The target is an RNA polymerase sigma-70 factor from Cytophagales, or possibly one domain of it. Sigma factors direct bacterial RNA polymerase to promoters.

Target sequence: MRVFKVYSDDKLVELMRQQDMAAFDEIYYRYWKRLYAMAYNRVHSKMVAEELVQEIFISVWVNRTTLQVQNLSGYLFTATKYKVISYYERQLTRKTYLEKQIAITQDRDDTTEHTVLLNDLHDALDREVSKLPARCQEVFRLSREENLSIKQVAAQMGVSEKTVENQLLKALKVLRTSLRHYTLSVIVLFFLP

The site is a helical surface where the aromatic and aliphatic side chains of Tyr28, Trp32, Ile58 and Trp61 lie among charged residues such as Asp25, Glu51 and Arg64. The binder is a 63-residue miniprotein that meets it with the first two of its helices.

Starting binder sequence: MSGEERAALAASLLKLFRVAARQYRASSDPRLKRDLRDIQRLAARALGPHPEVRRTMRELFGE

Predicted starting complex, target first:
Amino acid sequence: MRVFKVYSDDKLVELMRQQDMAAFDEIYYRYWKRLYAMAYNRVHSKMVAEELVQEIFISVWVNRTTLQVQNLSGYLFTATKYKVISYYERQLTRKTYLEKQIAITQDRDDTTEHTVLLNDLHDALDREVSKLPARCQEVFRLSREENLSIKQVAAQMGVSEKTVENQLLKALKVLRTSLRHYTLSVIVLFFLP
Amino acid sequence: MSGEERAALAASLLKLFRVAARQYRASSDPRLKRDLRDIQRLAARALGPHPEVRRTMRELFGE
Repeated sequence: MRVFKVYSDDKLVELMRQQDMAAFDEIYYRYWKRLYAMAYNRVHSKMVAEELVQEIFISVWVNRTTLQVQNLSGYLFTATKYKVISYYERQLTRKTYLEKQIAITQDRDDTTEHTVLLNDLHDALDREVSKLPARCQEVFRLSREENLSIKQVAAQMGVSEKTVENQLLKALKVLRTSLRHYTLSVIVLFFLP
Repeated sequence: MSGEERAALAASLLKLFRVAARQYRASSDPRLKRDLRDIQRLAARALGPHPEVRRTMRELFGE
């Protein structure tokens, strides 16, 4: 049940790392609805979003001993984004393979490689964003981190919507080159909310 | 918790159970199977009497 309702996320992670199933249960109750909403907003399918969310929680339990988080909610939301990316990567790879008879995907351990991929993409994105011109960085921050529309970003920055669009396209082009291991749609999912 | 919220949680837990059971059947890794069994047991306890869950627990674990 909800034995650990009053415990902090940090305490729950520590207990879960020690195989405490009640701590996992409490983490599930805290986050399942929010993760579903986030996944649904990106895949626009109830069935897919439901499955991705359960895979996230299974992965959390399976990888509990290597889970090192200072912000459990941030980790879970980022993991949801990566599951969505992995979903689209599999869809793109399957389509490309069938169309061109070319195998693109290598067999990998999903749990371990998702943790490595999540760190690599996050670090690479932050590094490349910091290299963009100041205007591009501001557009990226307002669009991604504050969830502002192009119109709202333009109004806040005192520029035209066309200027904002050009800055986003410029940033995306640079990021796509630097993150060549990911498809354009994957980069767009992280670049836009 | 509202009745609508309770129903949504139950649906979510049933989906968790189904995904874990599917992965259990597909895996040959003993450690992964143990972790998946633990998740299935947790979801089953929270759902209470449920024909599909009861049948699956008996089929996979003799429970």

All structures and effects on binding described here are computed, so they are plausible estimates and not measurements. Each round makes one or more replacements in the binder and is compared with the current lead, initially the starting design.

The first round, Arg54Glu, is predicted to destabilize the complex severely. Binder Arg54, on the third helix, has no lasting contact with the target, yet the variant cannot be placed with confidence. The contacts do not explain this, although a charge reversal could disturb the binder's own fold.

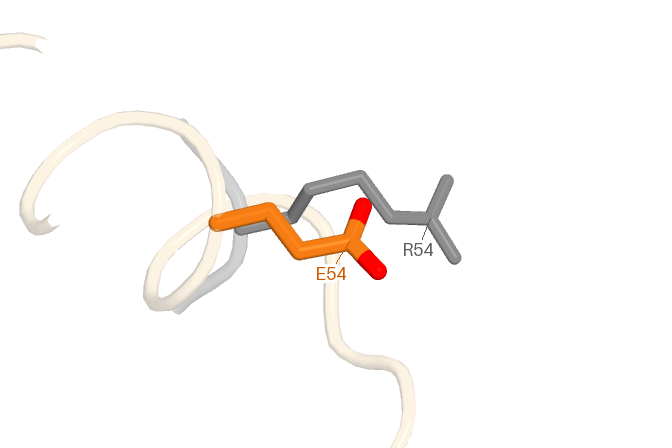
Arg54Glu, with no target residue near enough to draw; close-ups show the old side chain in gray, the new one in orange and target residues in blue. Only one of the repeated predictions is pictured each time, with dashes for its possible hydrogen bonds; only those that persist from model to model count as bonds in the text.

With Lys33Arg, the modelled interface deteriorates sharply. This position on the binder's second helix makes no persistent contact, and the replacement keeps its positive charge. No reliable binding mode emerges, for reasons the contacts do not reveal.

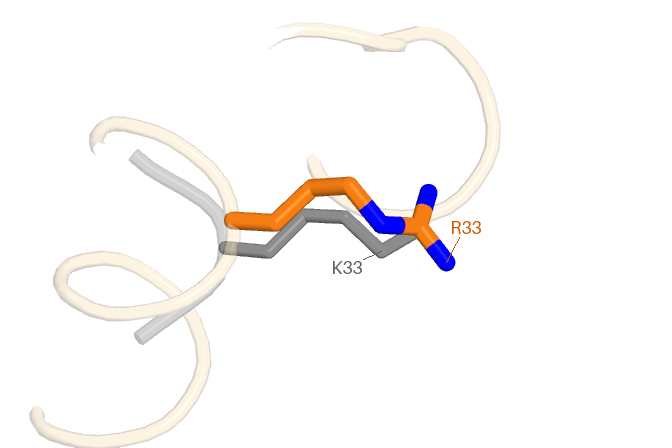
Lys33Arg, with no target residue close enough to appear.

Asp38Glu is predicted to be highly damaging. On the second helix, Asp38 rests against target Met21, whereas the glutamate variant has no dependable placement. An extra methylene may push the carboxylate into an awkward position beside a nonpolar neighbour.

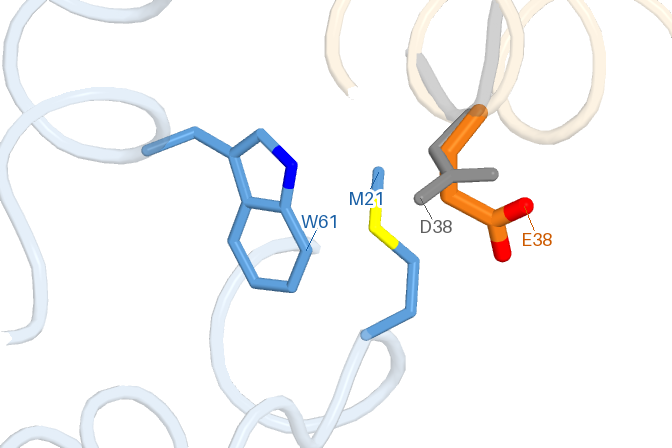
Asp38Glu laid onto the earlier design's pose, with target Met21 and Trp61.

Leu42Ala is predicted to destabilize the complex greatly. One turn further along the same helix, Leu42 lies against target Met21 and Asp25. A methyl group probably cannot cover that surface, and the binder's position becomes uncertain.

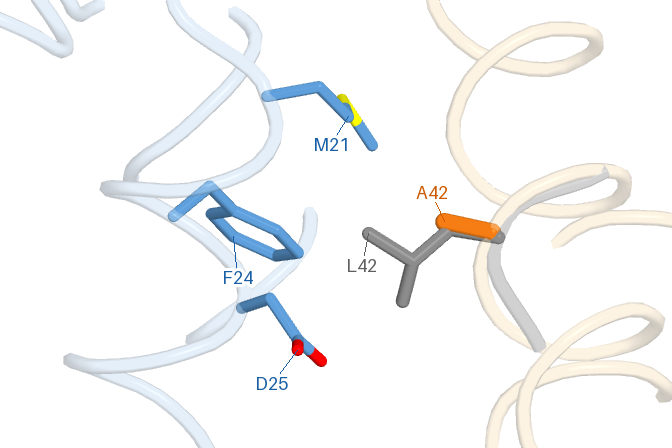
Leu42Ala superimposed on the earlier pose, beside target Met21, Phe24 and Asp25.

Under Ser12Gly, the modelled interface deteriorates drastically. Ser12, on the first helix, hydrogen-bonds to target Tyr28 and Gln54, partly through backbone atoms, and touches Trp32. Glycine removes the hydroxyl and favors helices less, and either change could explain why no credible docked arrangement remains.

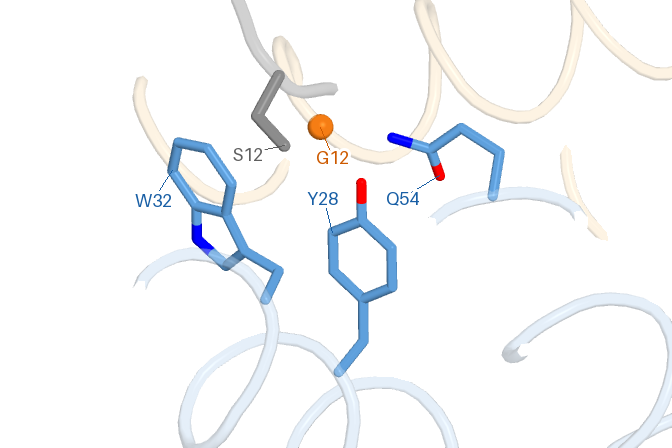
Ser12Gly with target Tyr28, Trp32 and Gln54.

Ile39Val and Leu42Phe together are predicted to be very damaging. In the second helix, Val39 keeps isoleucine's contact with target Trp61 but no longer reaches Ile58. Phe42 spreads beyond Met21 and Asp25 to target Phe24, Tyr28 and Tyr29, and binder Lys15 gains a salt bridge to Glu50. A wider footprint is thus no guarantee of a better fit, though this round cannot apportion the loss between the replacements.

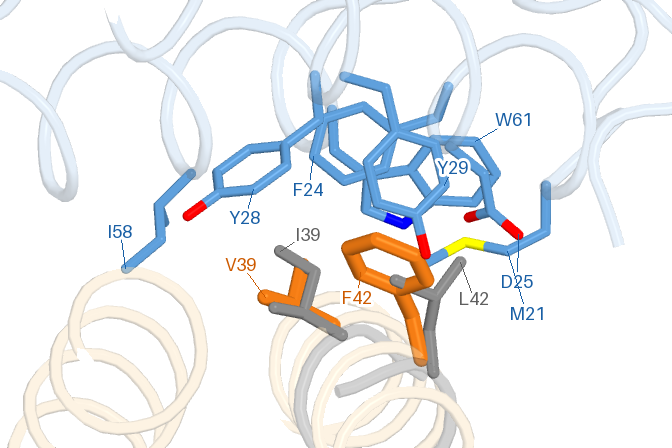
Leu42Phe and Ile39Val among target Met21, Phe24, Asp25, Tyr28, Tyr29, Ile58 and Trp61.

Leu16Tyr is predicted to destabilize the complex strongly. Leu16 sits centrally on the first helix's binding face, against target Tyr28, Gln54 and Ile58. The tyrosine variant finds no convincing pose, perhaps because a rigid ring is too large for the space.

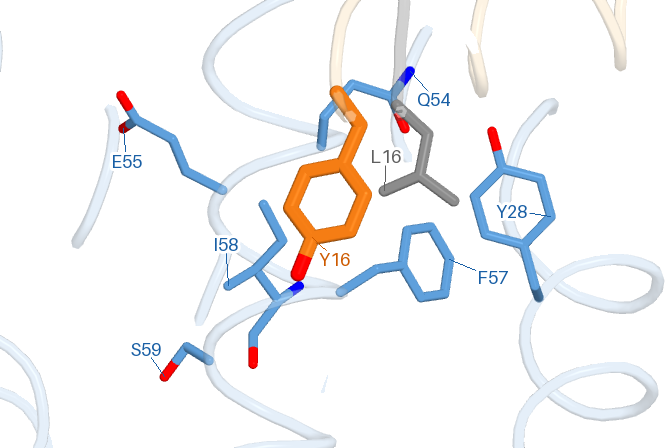
Leu16Tyr laid onto the earlier pose, with target Tyr28, Gln54, Ile58 and their neighbours.

For Leu16Phe, the modelled interface deteriorates steeply, again without a trustworthy placement. Phenylalanine lacks tyrosine's hydroxyl, so the shared ring is the likelier obstacle. The space between target Tyr28 and Ile58 appears to suit a branched aliphatic group.

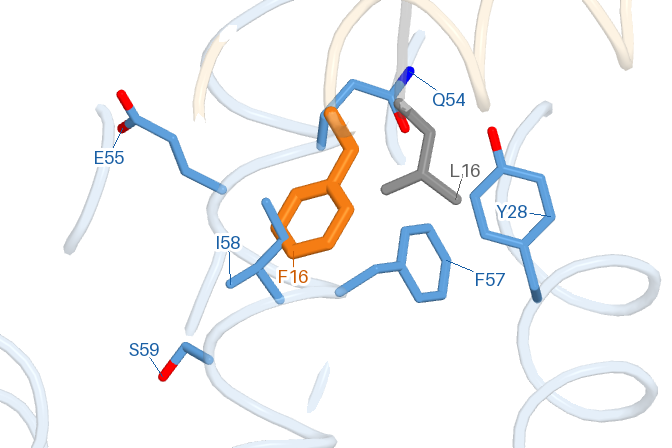
Leu16Phe overlaid on the earlier pose, near target Tyr28, Gln54, Phe57 and Ile58.

Ile39Val on its own is predicted to be severely damaging. Isoleucine spans target Ile58 and Trp61, and with one carbon fewer the binder has no well-defined position. That reach seems to matter. Valine could therefore account for the earlier paired result, leaving the effect of Phe42 unresolved.

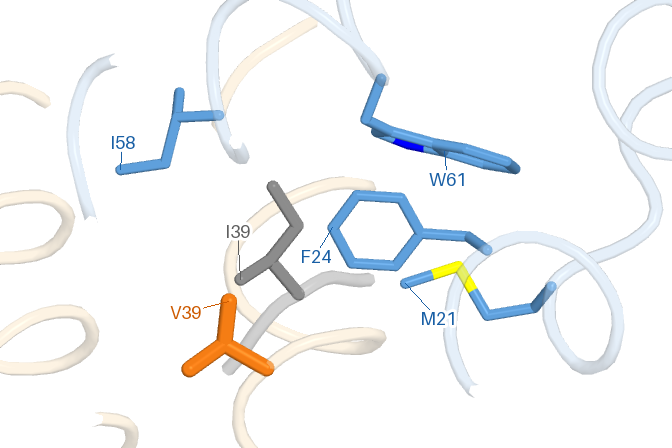
Ile39Val laid onto the earlier pose, with target Met21, Phe24, Ile58 and Trp61.

Gln23Met is predicted to destabilize the complex substantially. Gln23, late in the first helix, only grazes target Glu55 and Ile58, and the methionine variant cannot be docked reliably. A nonpolar group may be a poor neighbour for the carboxylate, but such faint contacts hardly explain so large a loss.

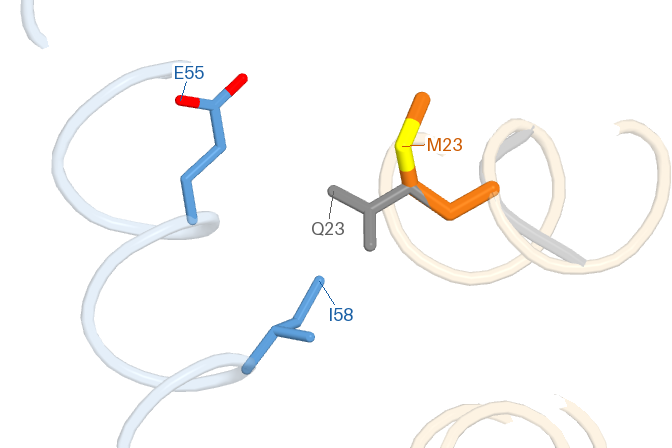
Gln23Met superimposed on the earlier pose, beside target Glu55 and Ile58.

When Ala8Glu is combined with Gln23Arg, the modelled interface deteriorates badly. Both lie on the first helix, where Ala8 brushes target Trp32 and Gln23 skims Glu55 and Ile58. A carboxylate beside the indole ring may be unfavorable, but with no secure pose and two replacements, the cause stays open.

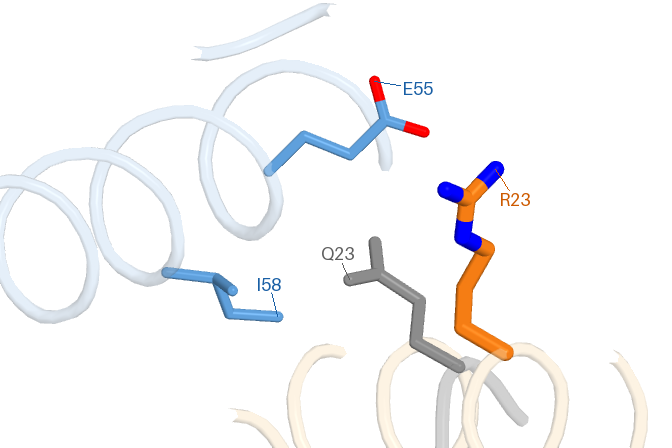
Gln23Arg laid onto the earlier pose, with target Glu55 and Ile58.

Arg22Asn is predicted to be strongly damaging. From the first helix, Arg22 forms a salt bridge with target Glu51. Short, neutral asparagine cannot reproduce that pairing, which may be why the binder's placement becomes doubtful.

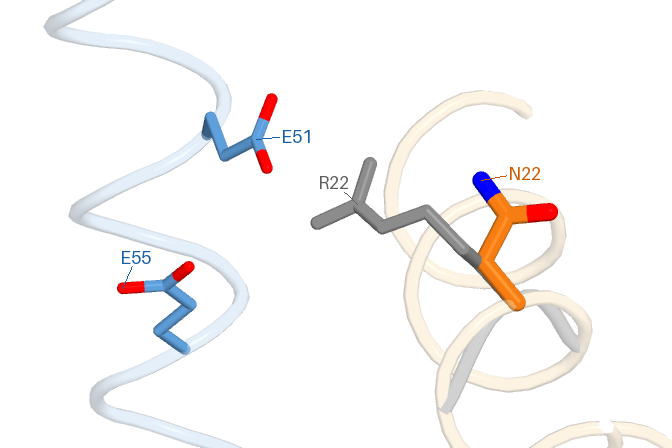
Arg22Asn overlaid on the earlier pose, near target Glu51 and Glu55.

The pair Glu5Lys and Gln23Val is predicted to destabilize the complex profoundly. Binder Glu5, early in the first helix, pairs with target Lys33, so lysine would set like charges together. Valine, for its part, offers target Glu55 no polar partner. No clear binding mode survives, and either replacement could be responsible.

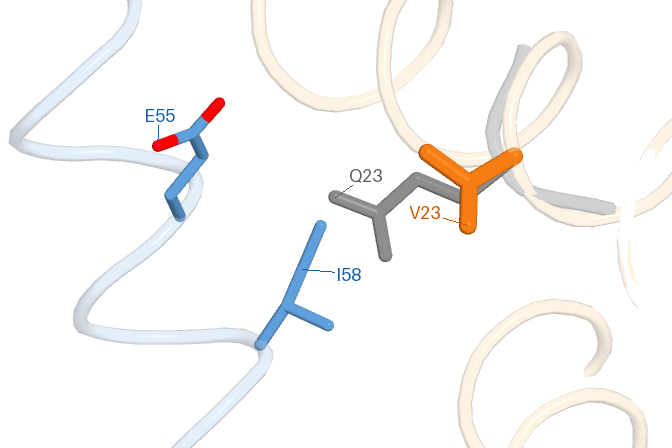
Gln23Val laid onto the earlier pose, beside target Glu55 and Ile58.

With Leu42Ser, the modelled interface deteriorates heavily. Leucine's packing against target Met21 and Asp25 gives way to an unresolved pose. Together with the alanine result, this suggests that the position needs nonpolar bulk, for which a hydroxyl is no substitute.

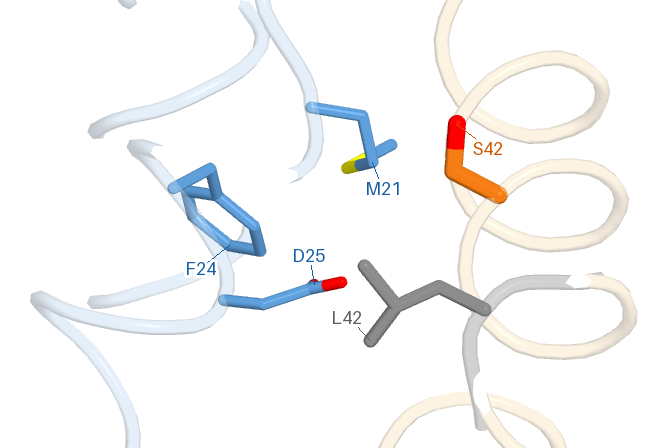
Leu42Ser with target Met21, Phe24 and Asp25.

Gln23Arg with Gln40Met is predicted to stabilize the complex greatly, and this variant becomes the current lead. Where glutamine only grazed the surface, Arg23 forms a salt bridge with target Glu55. Binder Arg22 also pairs with Glu55 and Val19 leans against it, while Ser12 loses its backbone hydrogen bond to Gln54. Position 40, on the second helix, has no sustained target contact before or after.

Charge pairing is the visible explanation, but neither replacement is tested alone, and Met40 could act within the binder. Since Arg23 also appears in the damaging pair with Ala8Glu, its value seems to depend on what accompanies it.

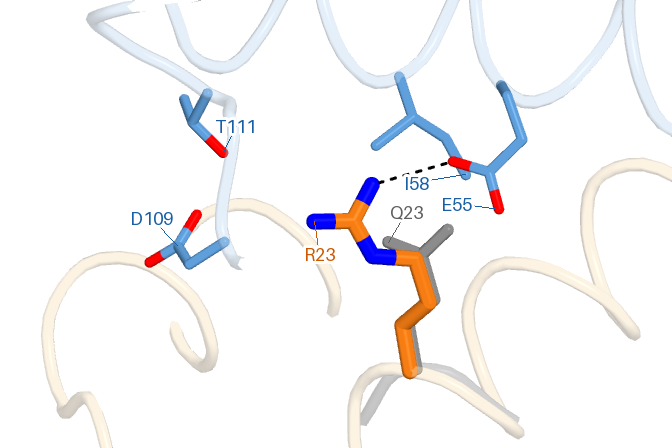
Gln23Arg with target Glu55, Ile58, Asp109 and Thr111.

On adding Leu13Arg, the modelled interface improves, and the current lead now carries this replacement as well. On the first helix, Leu13 lies against target Tyr28, whereas arginine reaches Asp25 and forms a salt bridge. Binder Leu9 picks up the Tyr28 contact, Arg23 settles against Ile58 and Leu42 meets Phe24, although Arg22 lets go of Glu55. The gain plausibly comes from pairing an acidic group while a neighbour keeps the aromatic ring covered.

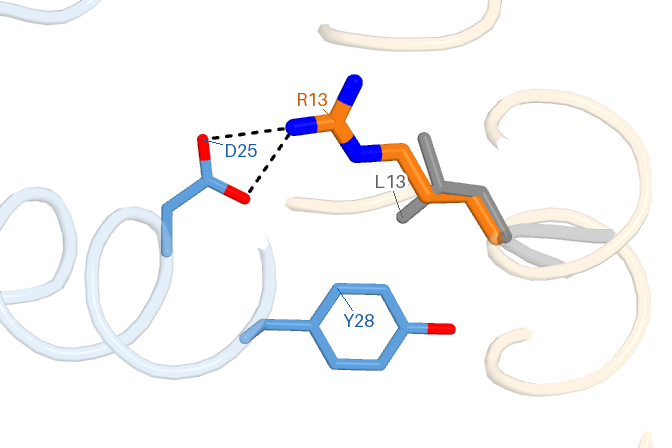
Leu13Arg with target Asp25 and Tyr28.

Leu32Thr is predicted to be tolerated, with essentially no change, and the current lead stays. Leu32, early in the second helix, packs against target Val62, which the smaller threonine scarcely reaches. Binder Asp35 gains a backbone hydrogen bond to Trp61, while Arg23 and Leu36 lose contact with Ile58, and Asp38 with Trp61. This edge of the interface appears able to absorb some rearrangement.

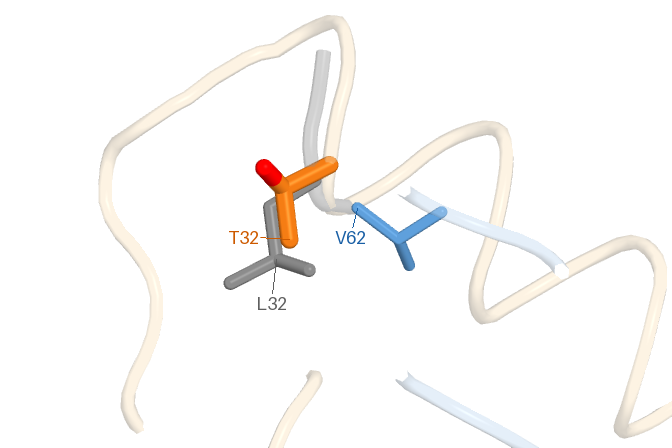
Leu32Thr beside target Val62.

Arg22Trp with Asp35Asn leaves the modelled interface about as good as before, and neither is carried forward. Trp22 gives up the salt bridge to target Glu51 and finds no stable contact in exchange. On the second helix, Asn35 keeps aspartate's packing against target Trp61 and Val62, and a hydrogen bond replaces the salt bridge to Arg64. Binder Val19 loses contact with Glu55, and Leu32 with Val62.

The contrast with Arg22Asn shows that the Glu51 bridge is not always required. Arg23 and Arg13 may now supply enough anchoring, although the two new replacements could also offset each other.

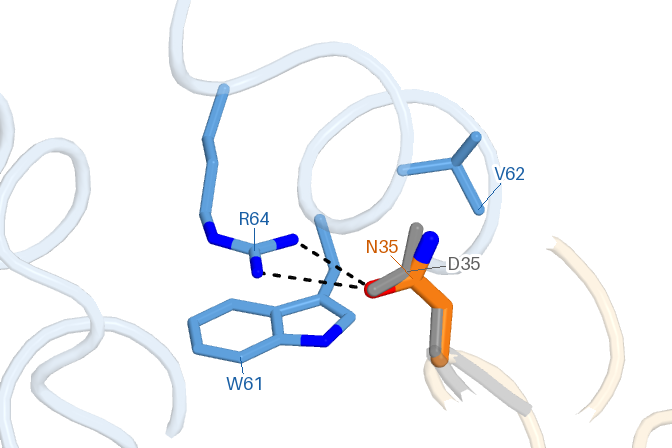
Asp35Asn with target Trp61, Val62 and Arg64.

The best design overall carries Leu13Arg, Gln23Arg and Gln40Met. Its interface is modelled with confidence, and it is predicted to form a far better complex than the starting design.

Final binder sequence: MSGEERAALAASRLKLFRVAARRYRASSDPRLKRDLRDIMRLAARALGPHPEVRRTMRELFGE

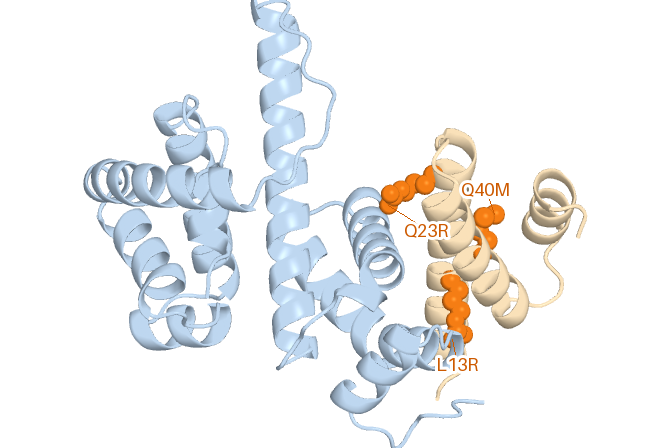
The whole final complex, with the target in pale blue, the binder in pale orange and side chains that differ from the start as orange spheres.

The predictions favor a closely fitted aliphatic core: binder Leu16 against target Tyr28 and Ile58, Ile39 across Ile58 and Trp61, and Leu42 against Met21, Phe24 and Asp25. Beside it, they favor Ser12 as a small hydrogen-bonding partner for target Tyr28 and Gln54, and the short Asp38 next to Met21. Around this core, long basic side chains suit the target's acids, with Arg13 facing Asp25 and Arg23 facing Glu55, the latter in the company of Met40. Positions 22, 32 and 35 appear more adaptable once these are in place.

The predictions disfavor aromatic rings at binder position 16, smaller side chains at 39 or 42, glycine at 12, glutamate at 38 and nonpolar residues at 23. Binder Lys33 and Arg54 are also best retained, since replacing either is predicted to be damaging even though neither holds a steady contact with the target.